# Fitting a minibinder to a loop of an M48 peptidase domain

The surface covered by this binder was a loop rich in hydrophobic side chains, together with the helices on either side of it. It belonged to a peptidase M48 domain-containing protein from an Acidobacteriota bacterium. All structures and binding effects described here were inferred by computation, not measured.

Target sequence: MAAVMWVYWLLFGHFIPCQNYPDNHQIQLGRIRLIVDEFRTRVGIEERIDVAIVPDDRRLVSVCRSKDDKGVFLLSFDADFLSALDREELCAAVAHEFGHIWIFTHRPYLQTEALANRKALVLVSEQSLEKVYVKVSEFGGKQHDLSTIRAEGQERSHSRAALSPKGR

Starting binder: MTEEEFEQLLESLKDNWPESGFKSAAEAFADIKEFLEDLGIRLSPEQIGQLRAFIKRLAKASQ

Predicted structure:
């Protein structure tokens, strides 16, 4: 048994070039894109949604609409934050941002965190949303509750550690 | 809808009014009502009255 596994290790170790392994970002991008595609079908969003994983983004997760092409959204994840999410939390984070995307595409464009979360509840459970908000608080070192997050309704659709919770 | 959420909704409506391009207060109320229904939000009769009055003020001010 051990000798056979050793031979396989030698053969496969030498024949598996490192460049054939996708990096961690490509696998995570693929996972996020699958979630996005499911959610866009369920809420009827036709706009293009590009996904990016970026280093050191204090917003943790955010979405914006392109100034040059209003048919394009960019969904961005902080790399470290993304690595800390389980699947339930990832789905909830994407669903929250989908709430903002839906609002961006529906007159009268009433962007608040509370309304984004109300739309997200079409896609994921309240427990999943609460779980991801706890993760945001733990990642940034501060507790956030749903009412505090709702009060931040003029910000872009993102969850982040509170750098200045006292102002809101 | 809670009073805090309703206040945030009214403020967001004010901020987004020019971009929305409503032709009349009636059009705005119908659109906003449909928007809230799509989100599963119900307003109290008092909140509906407050919303109507707020929309009329925004429509008048934007002339």
């Amino acid at each position: 048994m051990a000798a056979v596994m050793w031979v396989y290790w030698l053969l496969f170790g030498h024949f598996i070039p490192c460049q054939n392994y996708p990096d961690n970002h490509q696998i995570q991008l693929g996972r996020i894109r699958l979630i996005v595609d499911e959610f866009r079908t369920r809420v009827g969003i036709e706009e293009r949604i590009d996904v990016a994983i970026v280093p050191d983004d204090r917003r943790l997760v955010s979405v914006c609409r392109s100034k040059d092409d209003k048919g394009v959204f960019l969904l961005s994840f902080d790399a470290d934050f993304l690595s800390a999410l389980d699947r339930e939390e990832l789905c909830a984070a994407v669903a929250h941002e989908f709430g903002h995307i839906w609002i961006f595409t529906h007159r009268p464009y009433l962007q608040t965190e509370a309304l984004a979360n109300r739309k997200a509840l079409v896609l994921v459970s309240e427990q999943s949303l609460e779980k991801v908000y706890v993760k945001v608080s733990e990642f940034g070192g501060k507790q956030h509750d749903l009412s505090t997050i709702r009060a931040e309704g003029q910000e872009r659709s993102h969850s982040r550690a509170a750098l200045s919770p006292k102002g809101r | 809808m809670t009073e805090e959420e309703f206040e945030q909704l009214l403020e967001s409506l004010k901020d987004n009014w020019p971009e929305s391009g409503f032709k009349s207060a009636a059009e705005a109320f119908a659109d906003i009502k449909e928007f809230l229904e799509d989100l599963g939000i119900r307003l109290s009769p008092e909140q509906i009255g407050q919303l109507r009055a707020f929309i009329k003020r925004l429509a008048k001010a934007s002339q």

The target loop ran from His106 to Thr112, with Trp102 and Ile103 on one flank and Ala114, Leu115, Arg118 and Lys119 on the other. The 63-residue binder met it mainly with its first two helices. Every residue numbered above 100 here belongs to the target. Each variant was made from, and compared with, the best design up to that point, called the template.

## Around the target loop and its edges

The first variant changed glutamate 5 to glutamine, serine 20 to leucine and aspartate 31 to glutamine. Glu5 and Asp31 had formed salt bridges with target Arg118 and Arg107 respectively, while Ser20 had hydrogen-bonded to Arg107 and Pro108. It was predicted to bind far worse and could not be placed reliably. Leucine may have crowded the loop, though its effect was inseparable from the two lost charges.

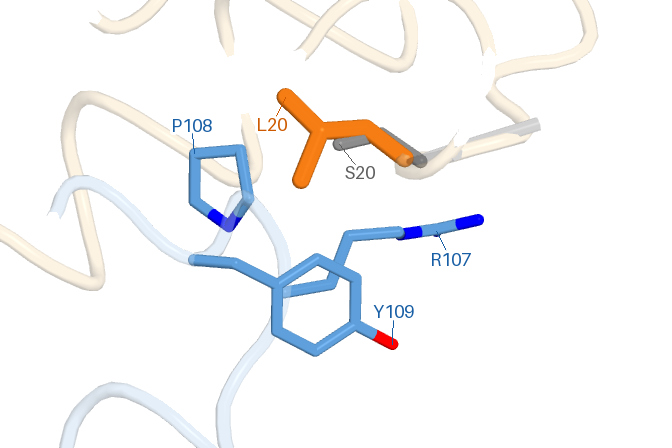
Serine 20 to leucine, overlaid on the earlier pose near Arg107, Pro108 and Tyr109, with the old side chain gray, the new one orange and target residues blue. The close-ups each come from a single predicted structure, whose polar contacts are dashed; the description keeps to bonds found in a majority of the models.

Next came methionine 1 to leucine, glutamine 8 to histidine and isoleucine 41 to leucine. Of the old residues, only Ile41 had made substantial contact, against target Arg118. Predicted binding was about the same, and the template stayed. Leu41 kept that contact, as suited a similar side chain.

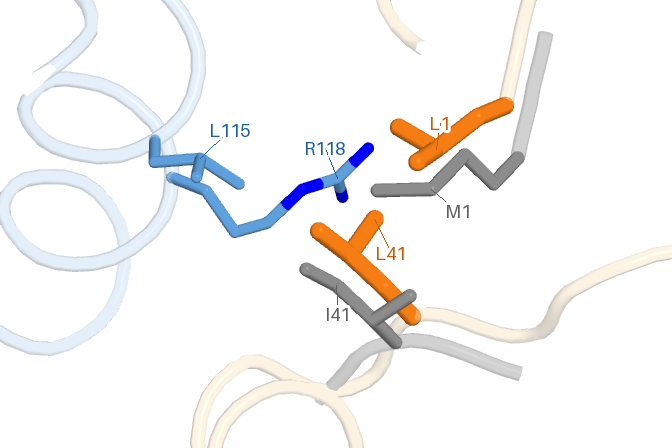
Isoleucine 41 to leucine and methionine 1 to leucine, with target Leu115 and Arg118.

Asparagine 16 to aspartate was combined with glutamate 19 to aspartate and aspartate 38 to serine. Asn16 had hydrogen-bonded to the backbone of target Tyr109, Glu19 had grazed that tyrosine, and Asp38 had rested on Trp102. The combination was predicted to bind worse. All three contacts faded, and binder Ser20 lost its hold on Arg107. Aspartate lacks asparagine's hydrogen-bond donor, which may have contributed.

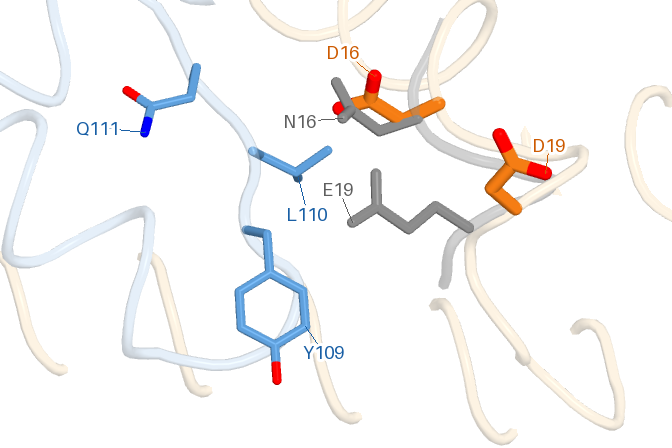
Asparagine 16 and glutamate 19 to aspartate near target Tyr109, Leu110 and Gln111, with the old binder overlaid on the new pose.

Another variant changed serine 20 to alanine and aspartate 31 to serine. Both old residues had engaged target Arg107, and Ser20 also Pro108. This pair was predicted to bind better and became the template. Ala20 kept the backbone hydrogen bond to Arg107 and lay against Pro108, while binder Gly21 added another backbone bond to Arg107. That fit may have outweighed the lost Asp31 salt bridge, although neither change was tested alone.

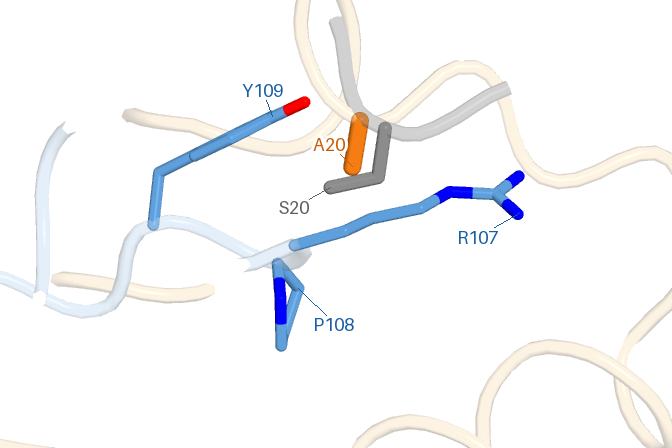
Serine 20 to alanine beside target Arg107, Pro108 and Tyr109.

## The aromatic contacts at target Pro108

Phenylalanine 35 to asparagine replaced a ring that had touched target Trp102, Ile103, His106, Pro108 and Leu110. The variant was predicted to bind far worse. Asn35 still reached Trp102 and gained a hydrogen bond to the Arg107 backbone, but a small amide apparently could not replace such broad nonpolar coverage.

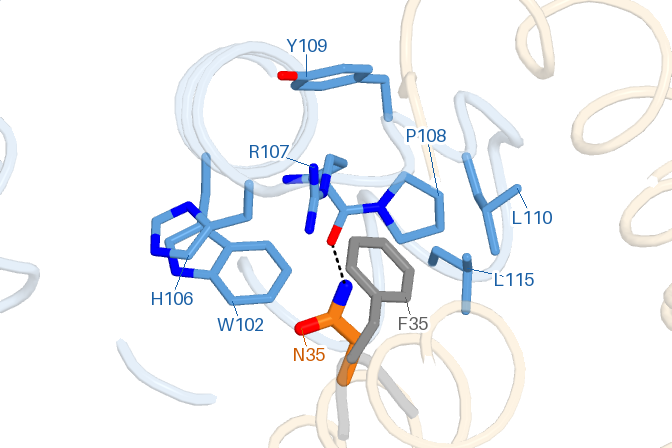
Phenylalanine 35 to asparagine among target Trp102, His106, Arg107, Pro108 and Leu110.

Binder Phe22 had lain against target Arg107 and Pro108. Changing phenylalanine 22 to methionine gave a design predicted to bind worse. Methionine kept both partners, so the contacts alone did not explain it. A flat, rigid ring may suit arginine and proline better than a flexible chain does.

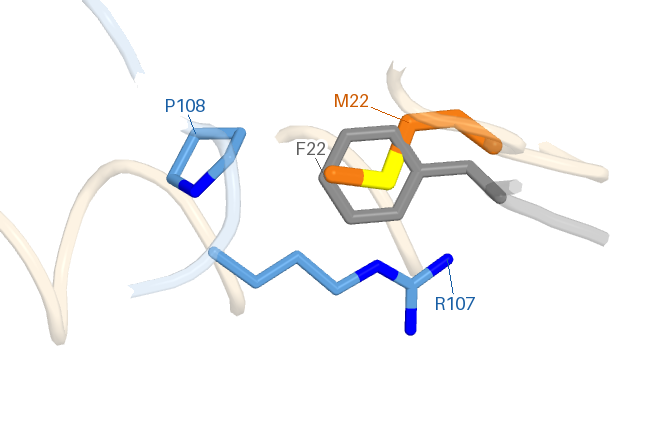
Phenylalanine 22 to methionine beside target Arg107 and Pro108.

Phenylalanine 35 to asparagine returned alongside glutamate 5 to aspartate and aspartate 15 to asparagine. In the template, Phe35 spanned its hydrophobic patch, Glu5 touched target Ala114, and Asp15 had no lasting partner. The prediction was for far worse binding. Asn35 reached only Trp102 and Pro108, and its earlier solo result made it the likely cause.

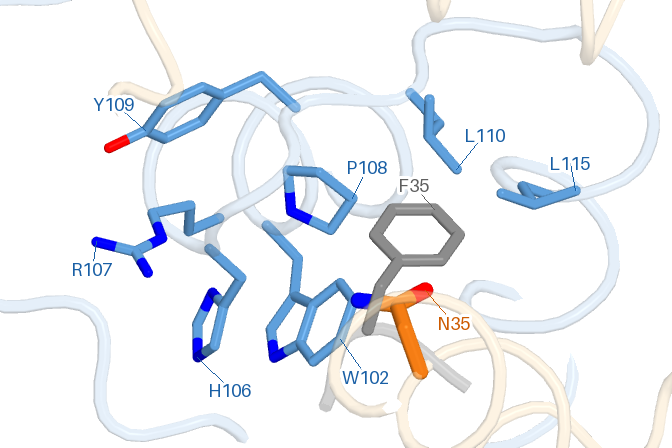
Phenylalanine 35 to asparagine in the triple variant, with target Trp102, Pro108 and Leu110.

## Target Leu110 and the neighboring helix

Glutamate 4 to glutamine, leucine 9 to tryptophan and leucine 36 to isoleucine came together. Leu9 had sat against target Leu110, Leu36 had brushed Leu115, and Glu4 had been free. This variant was predicted to bind far worse. Trp9 still met Leu110, but binder Ser12 no longer did, suggesting that the large ring disturbed the local fit. The other changes could not be excluded.

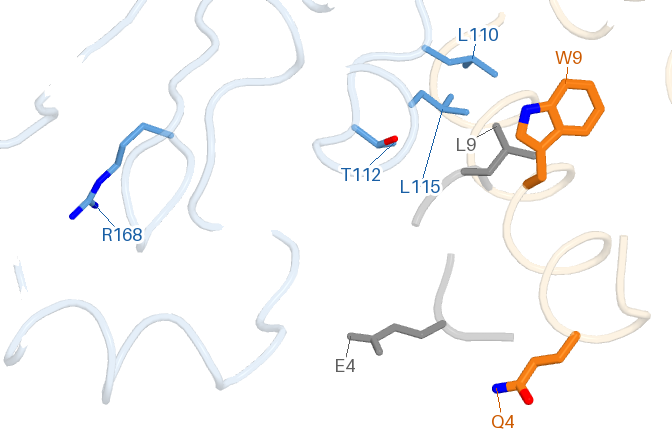
Leucine 9 to tryptophan and glutamate 4 to glutamine, with target Leu110, Thr112 and Leu115.

Glutamine 8 to glutamate and glutamate 19 to aspartate involved a light contact with target Thr112 and a firmer one with Tyr109, respectively. Predicted binding hardly moved, and neither change was kept. Glu8 settled against Thr112 while the shorter Asp19 drew back from Tyr109, possibly an even trade.

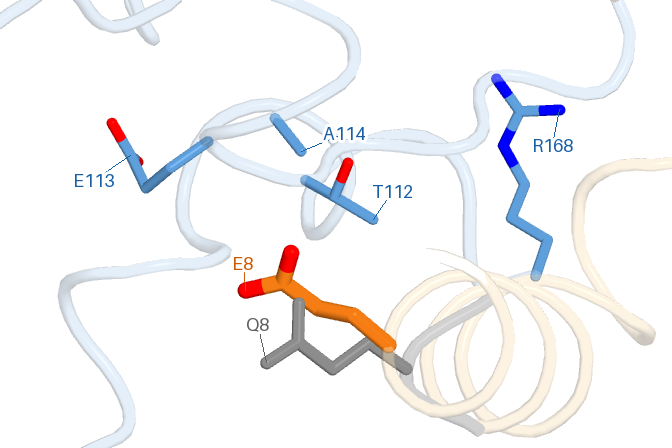
Glutamine 8 to glutamate near target Thr112, Glu113 and Ala114.

The next changes were leucine 39 to arginine and glycine 40 to serine. Leu39 had nestled among target Trp102, Leu115 and Lys119, and Gly40 had skimmed Arg118. The design was predicted to bind far worse, with no dependable placement. A positive charge probably fitted poorly in a nonpolar niche bordered by Arg118 and Lys119, though losing glycine might also have strained the binder's loop.

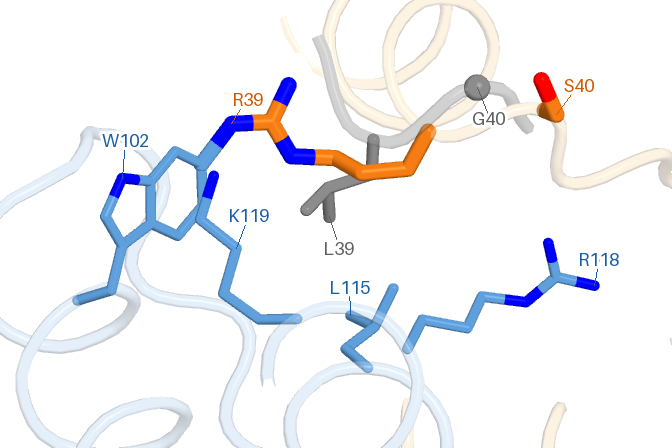
Leucine 39 to arginine and glycine 40 to serine, with target Trp102, Leu115, Arg118 and Lys119.

Serine 12 to alanine was tried alone. Ser12 had touched target Leu110 and hydrogen-bonded to the Gln111 backbone. The alanine version was predicted to bind better and became the template. It kept only the Leu110 contact. A methyl group probably suited that leucine, and alanine's preference for helices may have been worth more than the hydrogen bond.

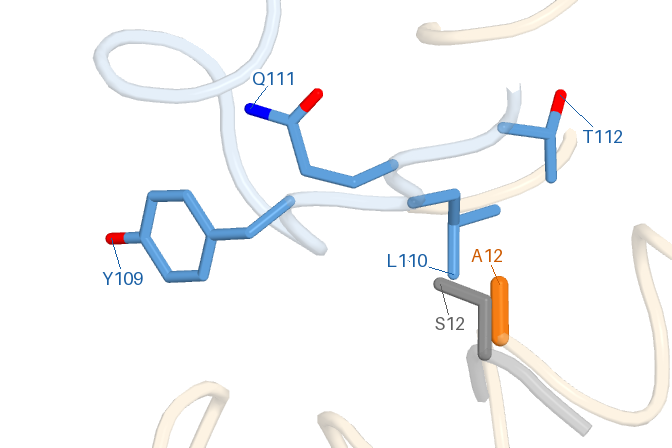
Serine 12 to alanine beside target Leu110 and Gln111.

Glycine 21 to tryptophan was paired with isoleucine 41 to glutamine. The Gly21 backbone had bonded to target Arg107, and Ile41 had leaned on Arg118. Binding was predicted to be far worse. Both contacts survived, but the binder shifted on the target. Bulk in place of a loop glycine, or polarity at position 41, could have been responsible.

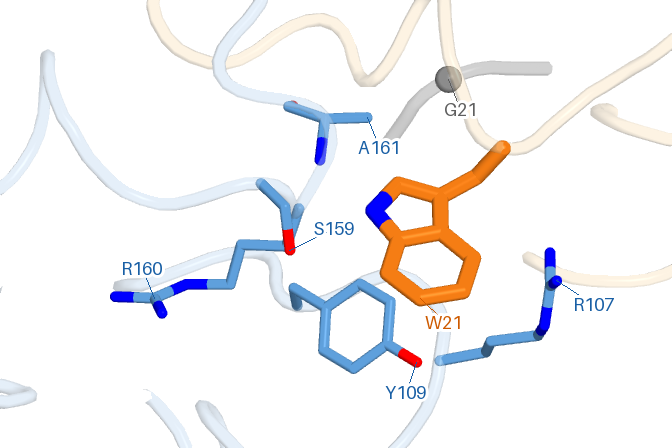
Glycine 21 to tryptophan near target Arg107, Tyr109 and Arg160, with the old binder overlaid on the new pose.

## Along the binder's first helix

Leucine 9 to proline, phenylalanine 22 to glutamine and leucine 36 to glutamate followed. Leu9 had contacted target Leu110, Phe22 had covered Arg107 and Pro108, and Leu36 had just reached Leu115. The result was predicted to bind far worse, and no trustworthy complex emerged. Proline in a helix and polar replacements for two hydrophobic residues could each have harmed the fold or the interface.

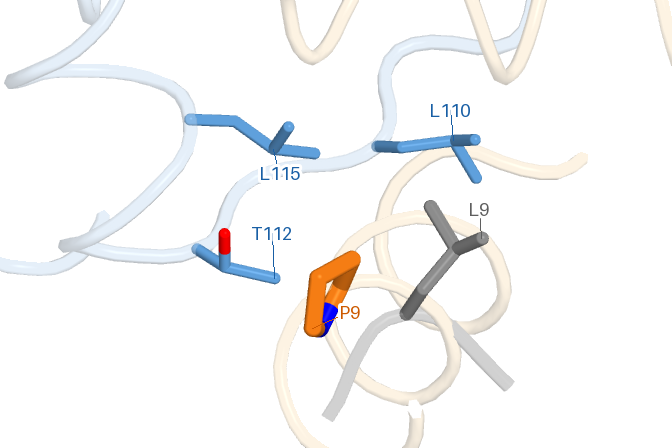
Leucine 9 to proline, overlaid on the earlier pose near target Leu110, Thr112 and Leu115.

A further variant changed asparagine 16 to serine, isoleucine 32 to valine and glutamate 37 to aspartate. Asn16 had bonded to the target Tyr109 backbone, Ile32 had lightly met Pro108 and Leu110, and Glu37 had lacked a stable contact. It was predicted to bind better, so all three entered the template. Ser16 stayed against Tyr109 but bonded to the Pro108 backbone instead. As the only one of the three with altered contacts, it was a plausible but unproven source of the gain.

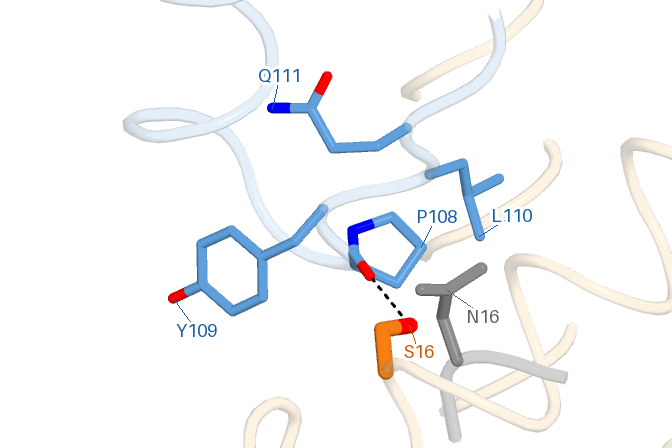
Asparagine 16 to serine beside target Pro108 and Tyr109.

Leucine 13 to arginine replaced another neighbor of target Leu110. This design was predicted to bind far worse and found no reliable position on the target. The likely reason was a long, charged side chain in a hydrophobic cluster.

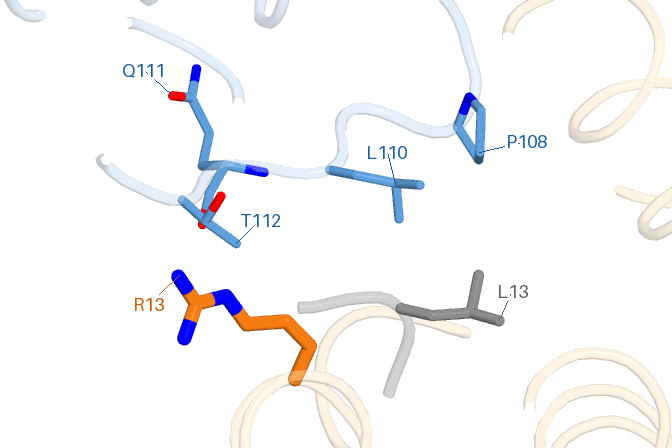
Leucine 13 to arginine, overlaid on the earlier pose near target Pro108 and Leu110.

Glutamate 3 to aspartate, leucine 9 to methionine and serine 31 to alanine were combined. Glu3 had no consistent partner, Leu9 had rested on target Leu110, and Ser31 had grazed Arg107 and Pro108. The variant was predicted to bind about as well as the template, which was retained. These contacts persisted, suggesting that methionine could fill leucine's role.

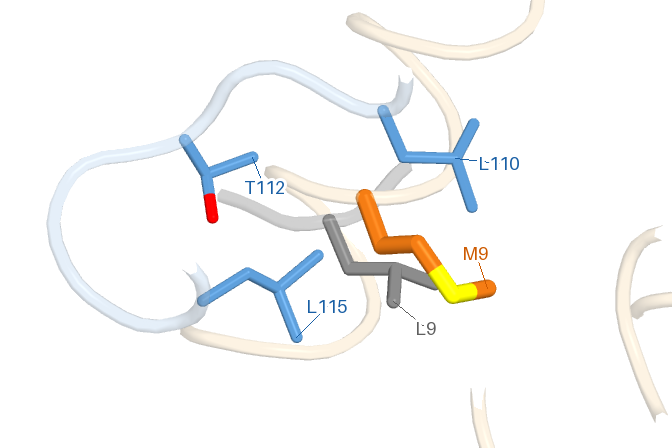
Leucine 9 to methionine near target Leu110, Thr112 and Leu115.

## The rim at target Thr112 and Ala114

Glutamate 4 to arginine came with glutamine 8 to glutamate. Glu4 had stayed clear of the target, while Gln8 had brushed Thr112 and Ala114. Predicted binding was essentially unchanged, and the template stood. Arg4 found no partner and Glu8 only skimmed Thr112, so both charges probably faced mostly solvent.

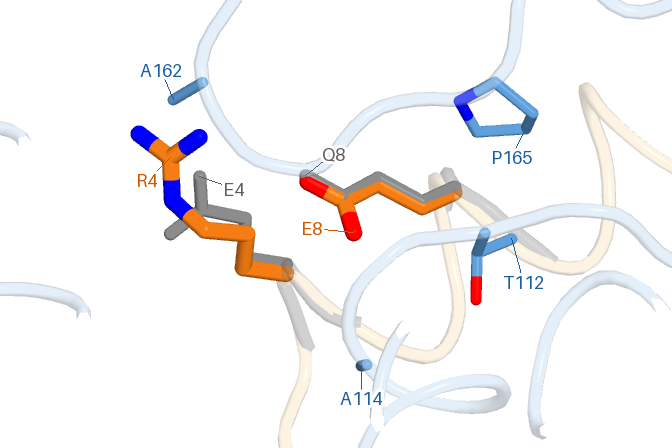
Glutamine 8 to glutamate and glutamate 4 to arginine, with target Thr112 and Ala114.

Glutamate 5 to aspartate shortened a side chain that had rested on target Ala114. It was predicted to bind about equally well and was not kept. The contact became marginal, implying that it had contributed little.

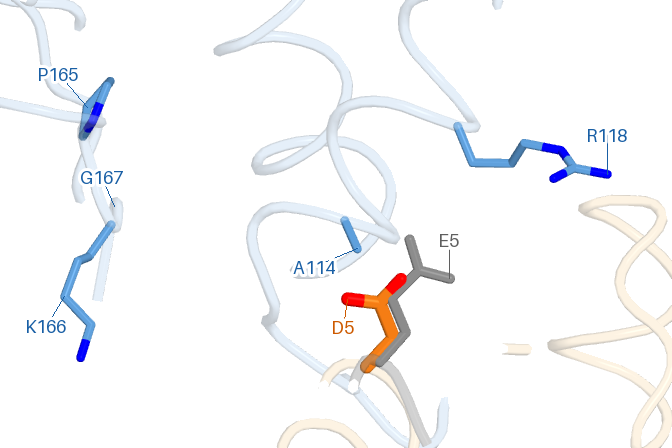
Glutamate 5 to aspartate near target Ala114 and Arg118.

## The whole interface

The best design carried Ala12, Ser16, Ala20, Ser31, Val32 and Asp37, and was predicted to bind far better than the starting binder.

Final sequence: MTEEEFEQLLEALKDSWPEAGFKSAAEAFASVKEFLDDLGIRLSPEQIGQLRAFIKRLAKASQ

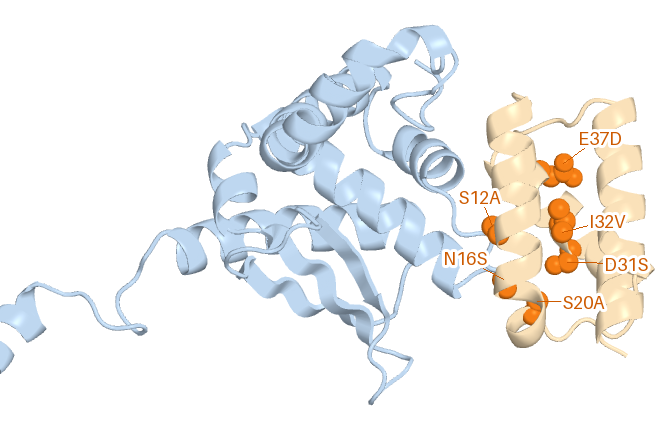
The final complex, with the target pale blue, the binder pale orange and side chains that differ from the start as orange spheres.

The predictions favored a hydrophobic center. Binder Phe35 bridged target Trp102 and the loop, an aromatic ring at 22 covered Arg107 and Pro108, Leu9 and Leu13 met Leu110, and Leu39 sat among Trp102, Leu115 and Lys119. Close to the loop they favored small residues, namely Ala12, Ser16, Ala20 and Gly21, with hydrogen bonds involving backbone atoms. Binder Glu27 kept a salt bridge to Arg107, whereas the one from position 31 was dispensable and rim positions 4, 5 and 8 tolerated substitution.

The clearest things to avoid were a small polar residue at 35, arginine at 13 and loss of the ring at 22. Combined changes also argued, less directly, against positive charge at 39, proline at 9, and large side chains such as tryptophan at 9 or 21 and leucine at 20.